Researcher: The target is an H-type lectin domain-containing protein from Streptomyces, possibly just one domain of it: MASVTHFHYEFSDSNGFAPGTSRGFFFGPYAWNQSAVLVNAHPFDASGSDRTLVVTEVRRRTTPDQFVEITVRNTGRDTMYIWYVELGLISP

The starting binder is a nanobody, numbered sequentially along its chain: QVQLVESGGGLVQAGGSLRLSCAASERTFRFYPMGWFRQAPGKEREFVAAINWDGDFTDYADSVKGRFTISRDNNKNTISLQMNSLKPEDTAVYYCAATRGNADRHQERWYKHWGQGTQVTVSS

Here is the predicted structure of the unmutated complex.
């Protein structure tokens, strides 16, 4: 039976994550038995404006340990000061 | 026990170039994010550039894109910052930083290990 380990990561930046910009995130290491990675980035809240984050790249590293690197782009019109990354590791 | 040592700082005329280097004392950092930050007098320390372990994923602050290039040599356990077209606004102490954990690569608070810094002064 497959299992999922979910990590909820909160990020904040008082200078803001501006529209049209990207930034990279690094996570890990994780156990070798991880078979799949699901990832989503999302705003703290979405009141009234265009708050949209897109994960544009997901990289899995296996040497020497499993790492997950992602690129997230703010494709909305609002600067974000708090946001989340949700990471699901699916084990066989 | 972990040490990061910067070198290559100095005084340079506007429009000139400098190359900074950072050596890490332990090879275990070669698989983790490393980067450069800088601090001008009276200002908060700011992100400059970051690189992953094999060099195929780089980030730059908008203020340095196109002028600065970060690179990594895992055989020498070093990262470098080539700084071209230098401006007086680039005058700062430049710090090498590393972590062995999760990171937003643009934010200093995620980096646990820091060098002592190297001064870069750009005269007009």
């Amino acid at each position: 039976m497959a299992s999922v380990t979910h990590f909820h990561y909160e990020f904040s930046d008082s200078n803001g994550f501006a529209p049209g910009t990207s930034r990279g995130f690094f996570f890990g290491p994780y156990a070798w038995n991880q078979s799949a990675v699901l990832v989503n980035a999302h705003p703290f809240d979405a009141s009234g404006s265009d708050r949209t984050l897109v994960v544009t790249e997901v990289r899995r590293r296996t040497t020497p340990d499993q790492f997950v690197e992602i690129t997230v782009r703010n494709t909305g019109r609002d600067t974000m000061y708090i946001w989340y990354v949700e990471l699901g590791l699916i084990s066989p | 026990q972990v040490q990061l040592v910067e070198s290559g700082g100095g005084l340079v005329q506007a429009g000139g170039s400098l190359r900074l280097s950072c050596a890490a004392s332990e090879r275990t950092f070669r698989f983790y994010p490393m980067g450069w930050f800088r601090q001008a007098p009276g200002k908060e320390r700011e992100f400059v550039a970051a690189i992953n372990w094999d060099g195929d994923f780089t980030d730059y602050a908008d203020s340095v894109k196109g002028r600065f290039t970060i690179s990594r040599d895992n055989n020498k356990n070093t990262i470098s910052l080539q700084m071209n077209s230098l401006k007086p606004e680039d005058t700062a102490v430049y710090y090498c930083a590393a972590t062995r954990g999760n990171a937003d690569r643009h934010q200093e608070r995620w980096y646990k290990h820091w060098g002592q810094g190297t001064q870069v002064t750009v005269s007009s």

Modeller: All structures and binding effects here are computed predictions, not experimental measurements.

Researcher: What does the first round, W53Y/D54Y/D59Q in the binder's CDR2, do?

Modeller: Predicted affinity is about unchanged, so the starting design remains our reference. Position 53 loses contact with target Arg61, and Tyr54 rests against that arginine in place of a salt bridge. Gln59 keeps the hydrogen bond to target Gly24's backbone and adds contact with Arg23. Gains and losses may cancel.

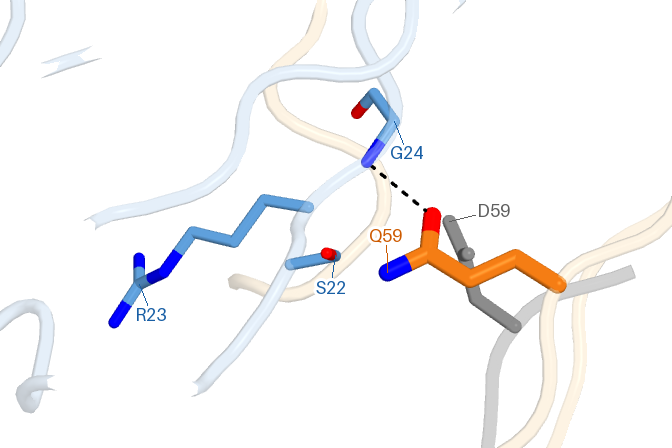
D59Q beside target Ser22, Arg23 and Gly24, with the old side chain gray, the new one orange and the target blue. These views use one predicted model apiece and draw its polar contacts as dashes; the text counts only contacts that most of the models share.

Researcher: What about N102Y/R105Q/R109Q in CDR3?

Modeller: Computed binding drops sharply, with no reliable placement of the binder. In the reference, Asn102, Arg105 and Arg109 hydrogen-bond to the target backbone at Gly28, Gly24 and Ser12, respectively. The blame can't be assigned to any one swap.

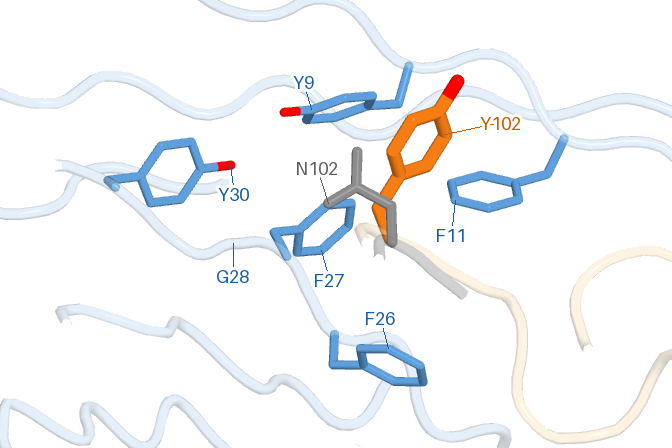
N102Y with target Tyr9, Phe27 and Gly28.

Researcher: And F57W in CDR2?

Modeller: The modelled interaction holds about steady. The larger ring still meets target Gly24 and Ile70, trading Thr71 for Arg59 and Glu69, while binder Asp59 loses its hydrogen bond. Either aromatic seems to fit, and Phe57 stays.

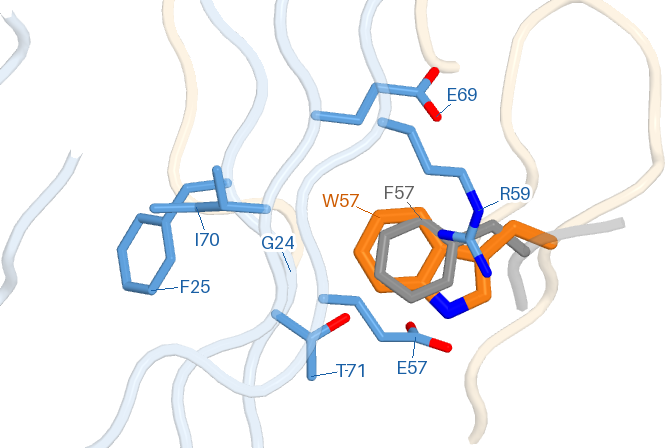
F57W among target Gly24, Arg59, Glu69, Ile70 and Thr71.

Researcher: How does F31L/R105P/K112A fare?

Modeller: It is expected to reduce affinity greatly, and the binding geometry becomes uncertain. Phe31 in CDR1 lay against target Thr63 and Pro64, while Lys112 in CDR3 had no lasting contact. Proline lacks an amide hydrogen and could disturb position 105's backbone pairing with target Gly24, though that swap isn't isolated.

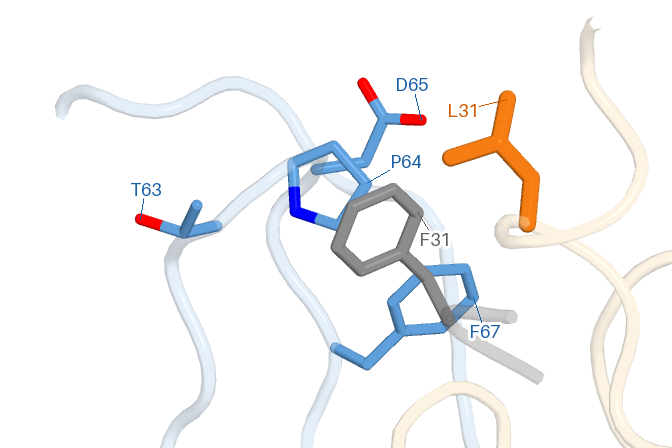
F31L near target Thr63 and Pro64.

Researcher: What happens with A103M in CDR3?

Modeller: Predicted affinity decreases steeply, and no dependable complex emerges. Ala103 forms a backbone-to-backbone hydrogen bond with target Phe26. Chains that close may leave little room for methionine.

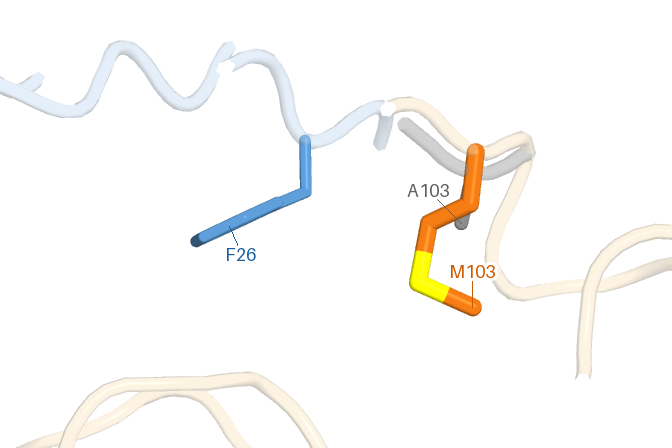
A103M beside target Phe26.

Researcher: And next door, D104E?

Modeller: Computed binding goes down. Glutamate keeps the salt bridge to target Arg23 and the contacts with Phe11 and Phe25. In CDR2, however, Asp56 loses its bridge to target Arg61 and Asp59 its bond to Gly24, despite new contacts from Trp53 and Phe57. The extra methylene may shift how the nanobody sits.

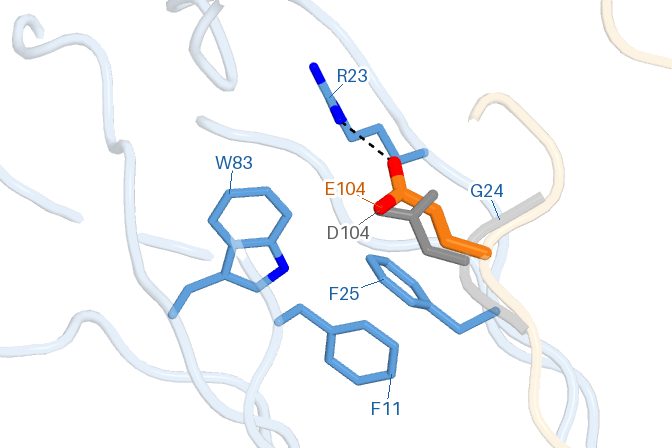
D104E with target Phe11, Arg23 and Phe25.

Researcher: What does A103I do?

Modeller: The modelled interaction gets weaker. The backbone bond to target Phe26 survives, but contacts rearrange: binder Arg105, for instance, gains a salt bridge to target Glu69, while binder Asp56 loses its bridge to Arg61. Accommodating a branched side chain may strain the fit.

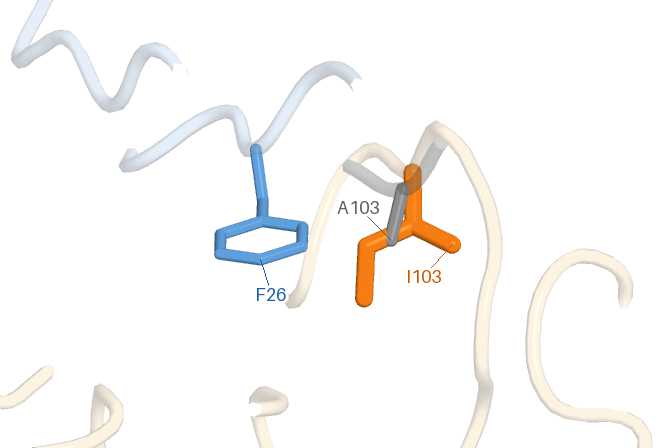
A103I beside target Phe26.

Researcher: How about N52F in CDR2?

Modeller: That is expected to reduce affinity. Asn52 hydrogen-bonds to target Glu69, whereas phenylalanine can only lean on Glu69 and Phe26. Binder Asp56 also loses its bridge to target Arg59, and binder Asp59 its bond to Gly24. A ring seems a poor substitute for an amide beside a carboxylate.

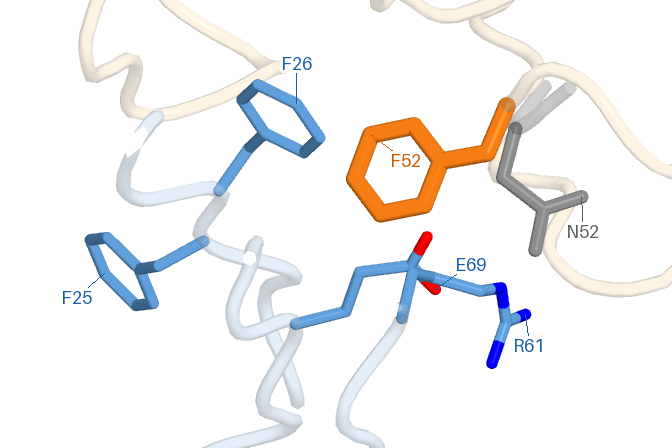
N52F with target Phe26 and Glu69.

Researcher: And A103Y?

Modeller: Computed binding falls a long way, without a trustworthy docked structure. Methionine, isoleucine and tyrosine all trail alanine, suggesting that pairing with target Phe26 needs a small side chain.

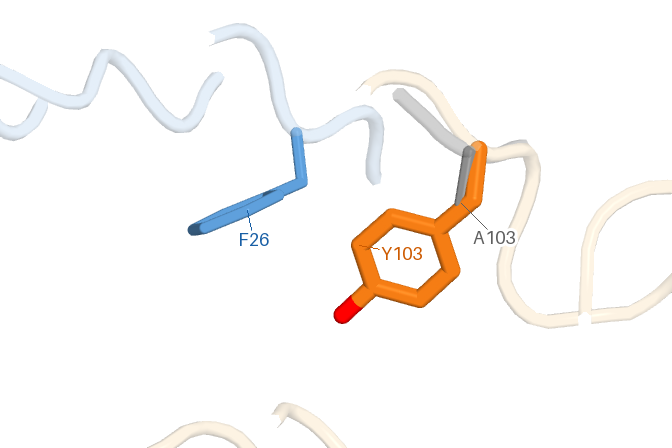
A103Y beside target Phe26.

Researcher: What comes of W53Y/D54Y/W110F?

Modeller: Predicted affinity increases, making this the new reference. Tyr53 loses contact with target Arg61, while Tyr54 gives up the salt bridge to lie against that arginine and hydrogen-bond to Thr63's backbone. In CDR3, Phe110 meets target Phe11 as tryptophan did. The same tyrosines were neutral alongside D59Q, which hints at a role for W110F, but it isn't isolated.

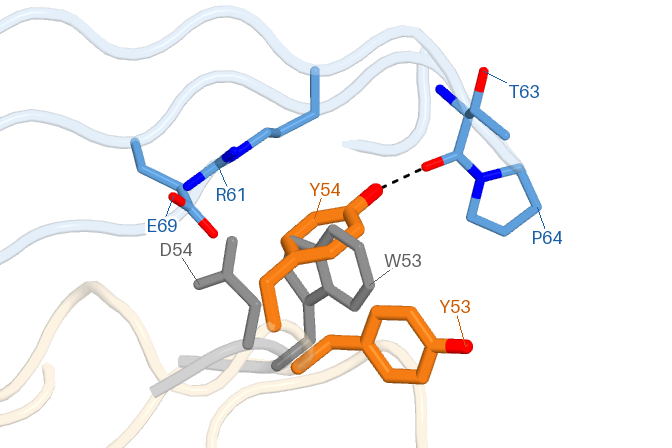
D54Y and W53Y near target Arg61, Thr63 and Pro64.

Researcher: From there, what does D56Y in CDR2 do?

Modeller: Computed binding hardly moves, so Asp56 stays. It bridges to target Arg61 but also sits near the like-charged Glu69. Tyrosine merely grazes target Arg59, and binder Tyr54 loses its hydrogen bond. Relief from repulsion may offset those losses.

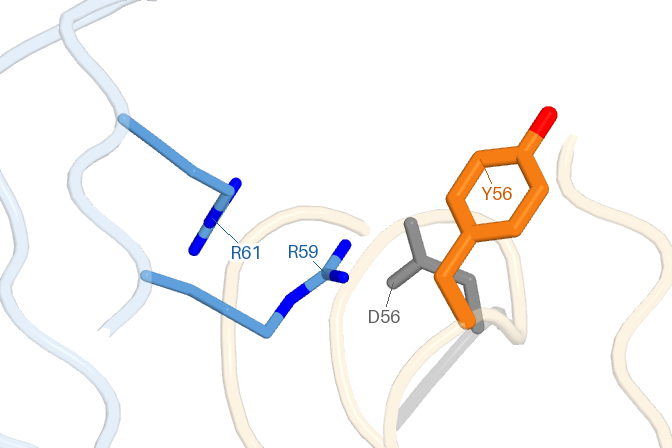
D56Y near target Arg59 and Arg61.

Researcher: And Y32S in CDR1?

Modeller: Predicted affinity decreases. Tyr32 rests on target Phe26, while serine only brushes Phe26 and Phe67. Binder Arg30 gains contact with target Pro64 and a salt bridge to Asp65, apparently too little to replace the aromatic packing.

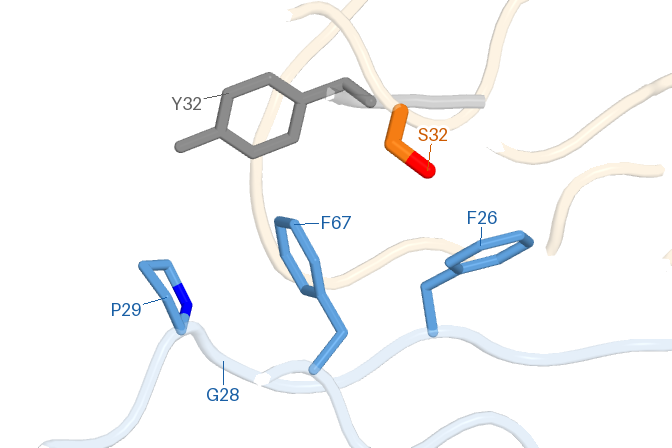
Y32S with target Phe26 and Phe67.

Researcher: What about R105S in CDR3?

Modeller: The modelled interaction gets stronger, and this becomes the reference. Serine keeps the backbone pairing with target Gly24, adds a side-chain hydrogen bond to that backbone and touches Phe26. Binder Phe57 also gains Phe26 while leaving Thr71. A short hydroxyl side chain seems well suited to this close approach.

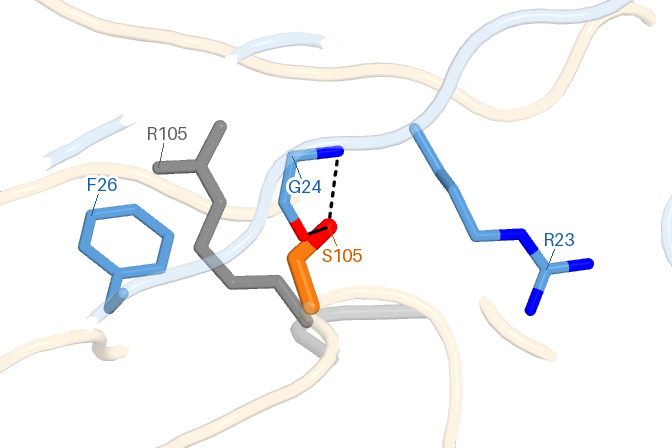
R105S with target Arg23, Gly24 and Phe26.

Researcher: How does D59Q do by itself?

Modeller: It is expected to enhance affinity and joins the reference. Gln59 preserves the hydrogen bond to target Gly24's backbone and now nestles against that residue too, perhaps through its longer reach. It was part of a neutral combination earlier, so its value may depend on surrounding residues such as binder Ser105.

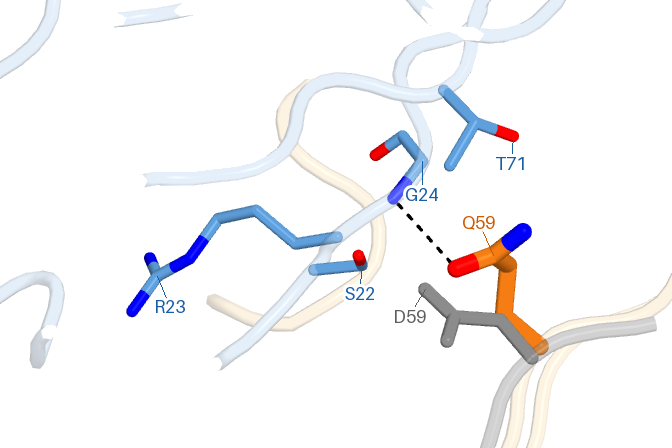
D59Q with target Arg23, Gly24 and Thr71.

Researcher: And F110N in CDR3?

Modeller: Computed binding goes down. Asparagine scarcely reaches target Phe11, which both phenylalanine and tryptophan covered, suggesting that this spot prefers a ring. Binder Gln107 gains a hydrogen bond to target Asp13, but binder Asn102 loses one to Tyr9.

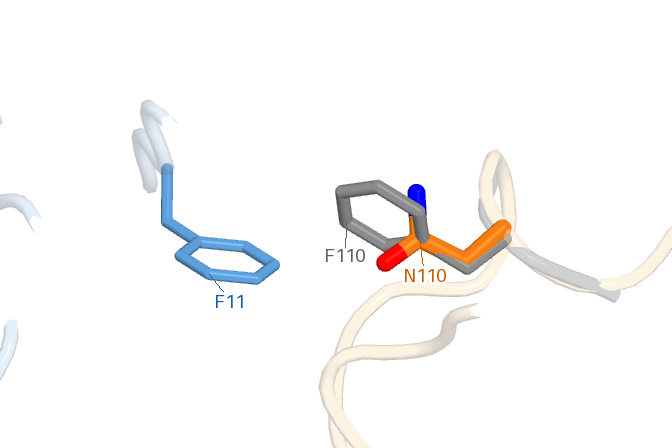
F110N beside target Phe11.

Researcher: What does A50F/N52S/H106N give?

Modeller: Predicted affinity decreases drastically, and the binder's position is uncertain. In the reference, CDR2's Ala50 touches target Phe26 and Asn52 bonds to Glu69, while CDR3's His106 lies against target Arg23. Crowding at 50 or lost contacts at the others are plausible, but can't be separated.

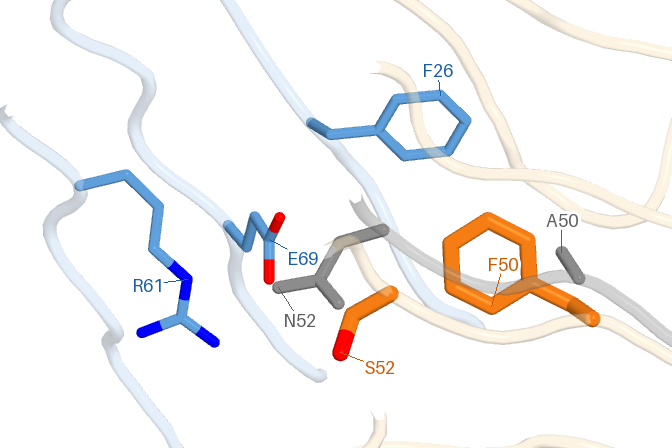
N52S and A50F near target Phe26, Arg61 and Glu69.

Researcher: And Y54L/D56Q/F57W in CDR2?

Modeller: The modelled interaction gets much weaker. Leu54 hardly meets target Arg61 and loses tyrosine's packing and hydrogen bond at Pro64. Gln56 replaces salt bridges to target Arg59 and Arg61 with a hydrogen bond to Arg61. Trp57 keeps phenylalanine's contacts and adds a bond to target Glu57. F57W alone was neutral on the starting design, so suspicion falls on the other swaps or the combination.

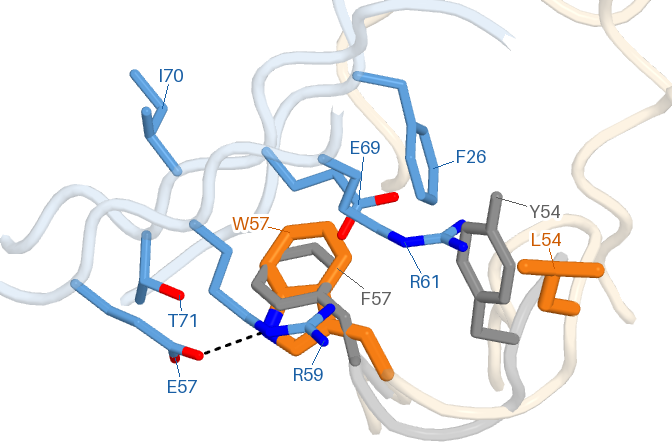
F57W and Y54L with target Glu57, Arg59, Arg61 and Glu69.

Researcher: Which design is best overall?

Modeller: The one carrying W53Y/D54Y/D59Q/R105S/W110F, with a confidently modelled interface and much higher predicted affinity than the start: QVQLVESGGGLVQAGGSLRLSCAASERTFRFYPMGWFRQAPGKEREFVAAINYYGDFTQYADSVKGRFTISRDNNKNTISLQMNSLKPEDTAVYYCAATRGNADSHQERFYKHWGQGTQVTVSS

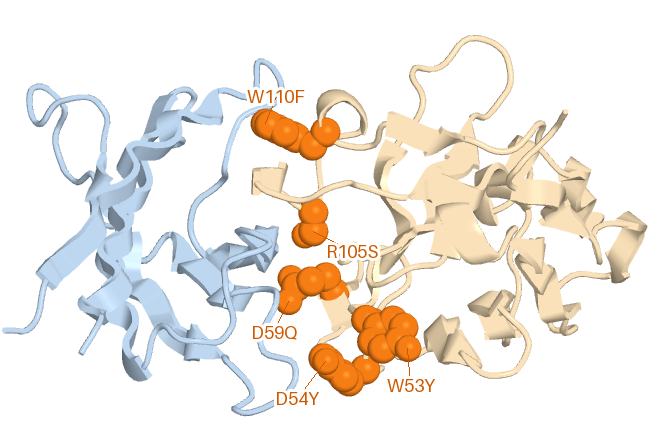
The final complex, with the target pale blue, the binder pale orange and side chains that differ from the start as orange spheres.

Researcher: So what does this target want from a binder?

Modeller: The predictions favor a CDR3 that pairs backbones with the target strand from Gly24 to Phe26, using a small Ala103 and a short, polar Ser105. Between them, binder Asp104 bridges to target Arg23 and does better than the longer glutamate. Binder Asn102, Gln107 and Arg109 add hydrogen bonds to the target backbone, though none is varied alone.

They also favor aromatics at binder positions 32, 57 and 110, facing the target's Phe26, Ile70 region and Phe11. In CDR2, amides suit positions 52 and 59, bonding to target Glu69 and Gly24. Binder Tyr54 and Asp56 engage target Arg61, although the charge at 56 appears replaceable.

The changes to avoid, on these predictions, are bulk at 103, extra length at 104, a ring at 52 and small polar replacements for the rings at 32 and 110.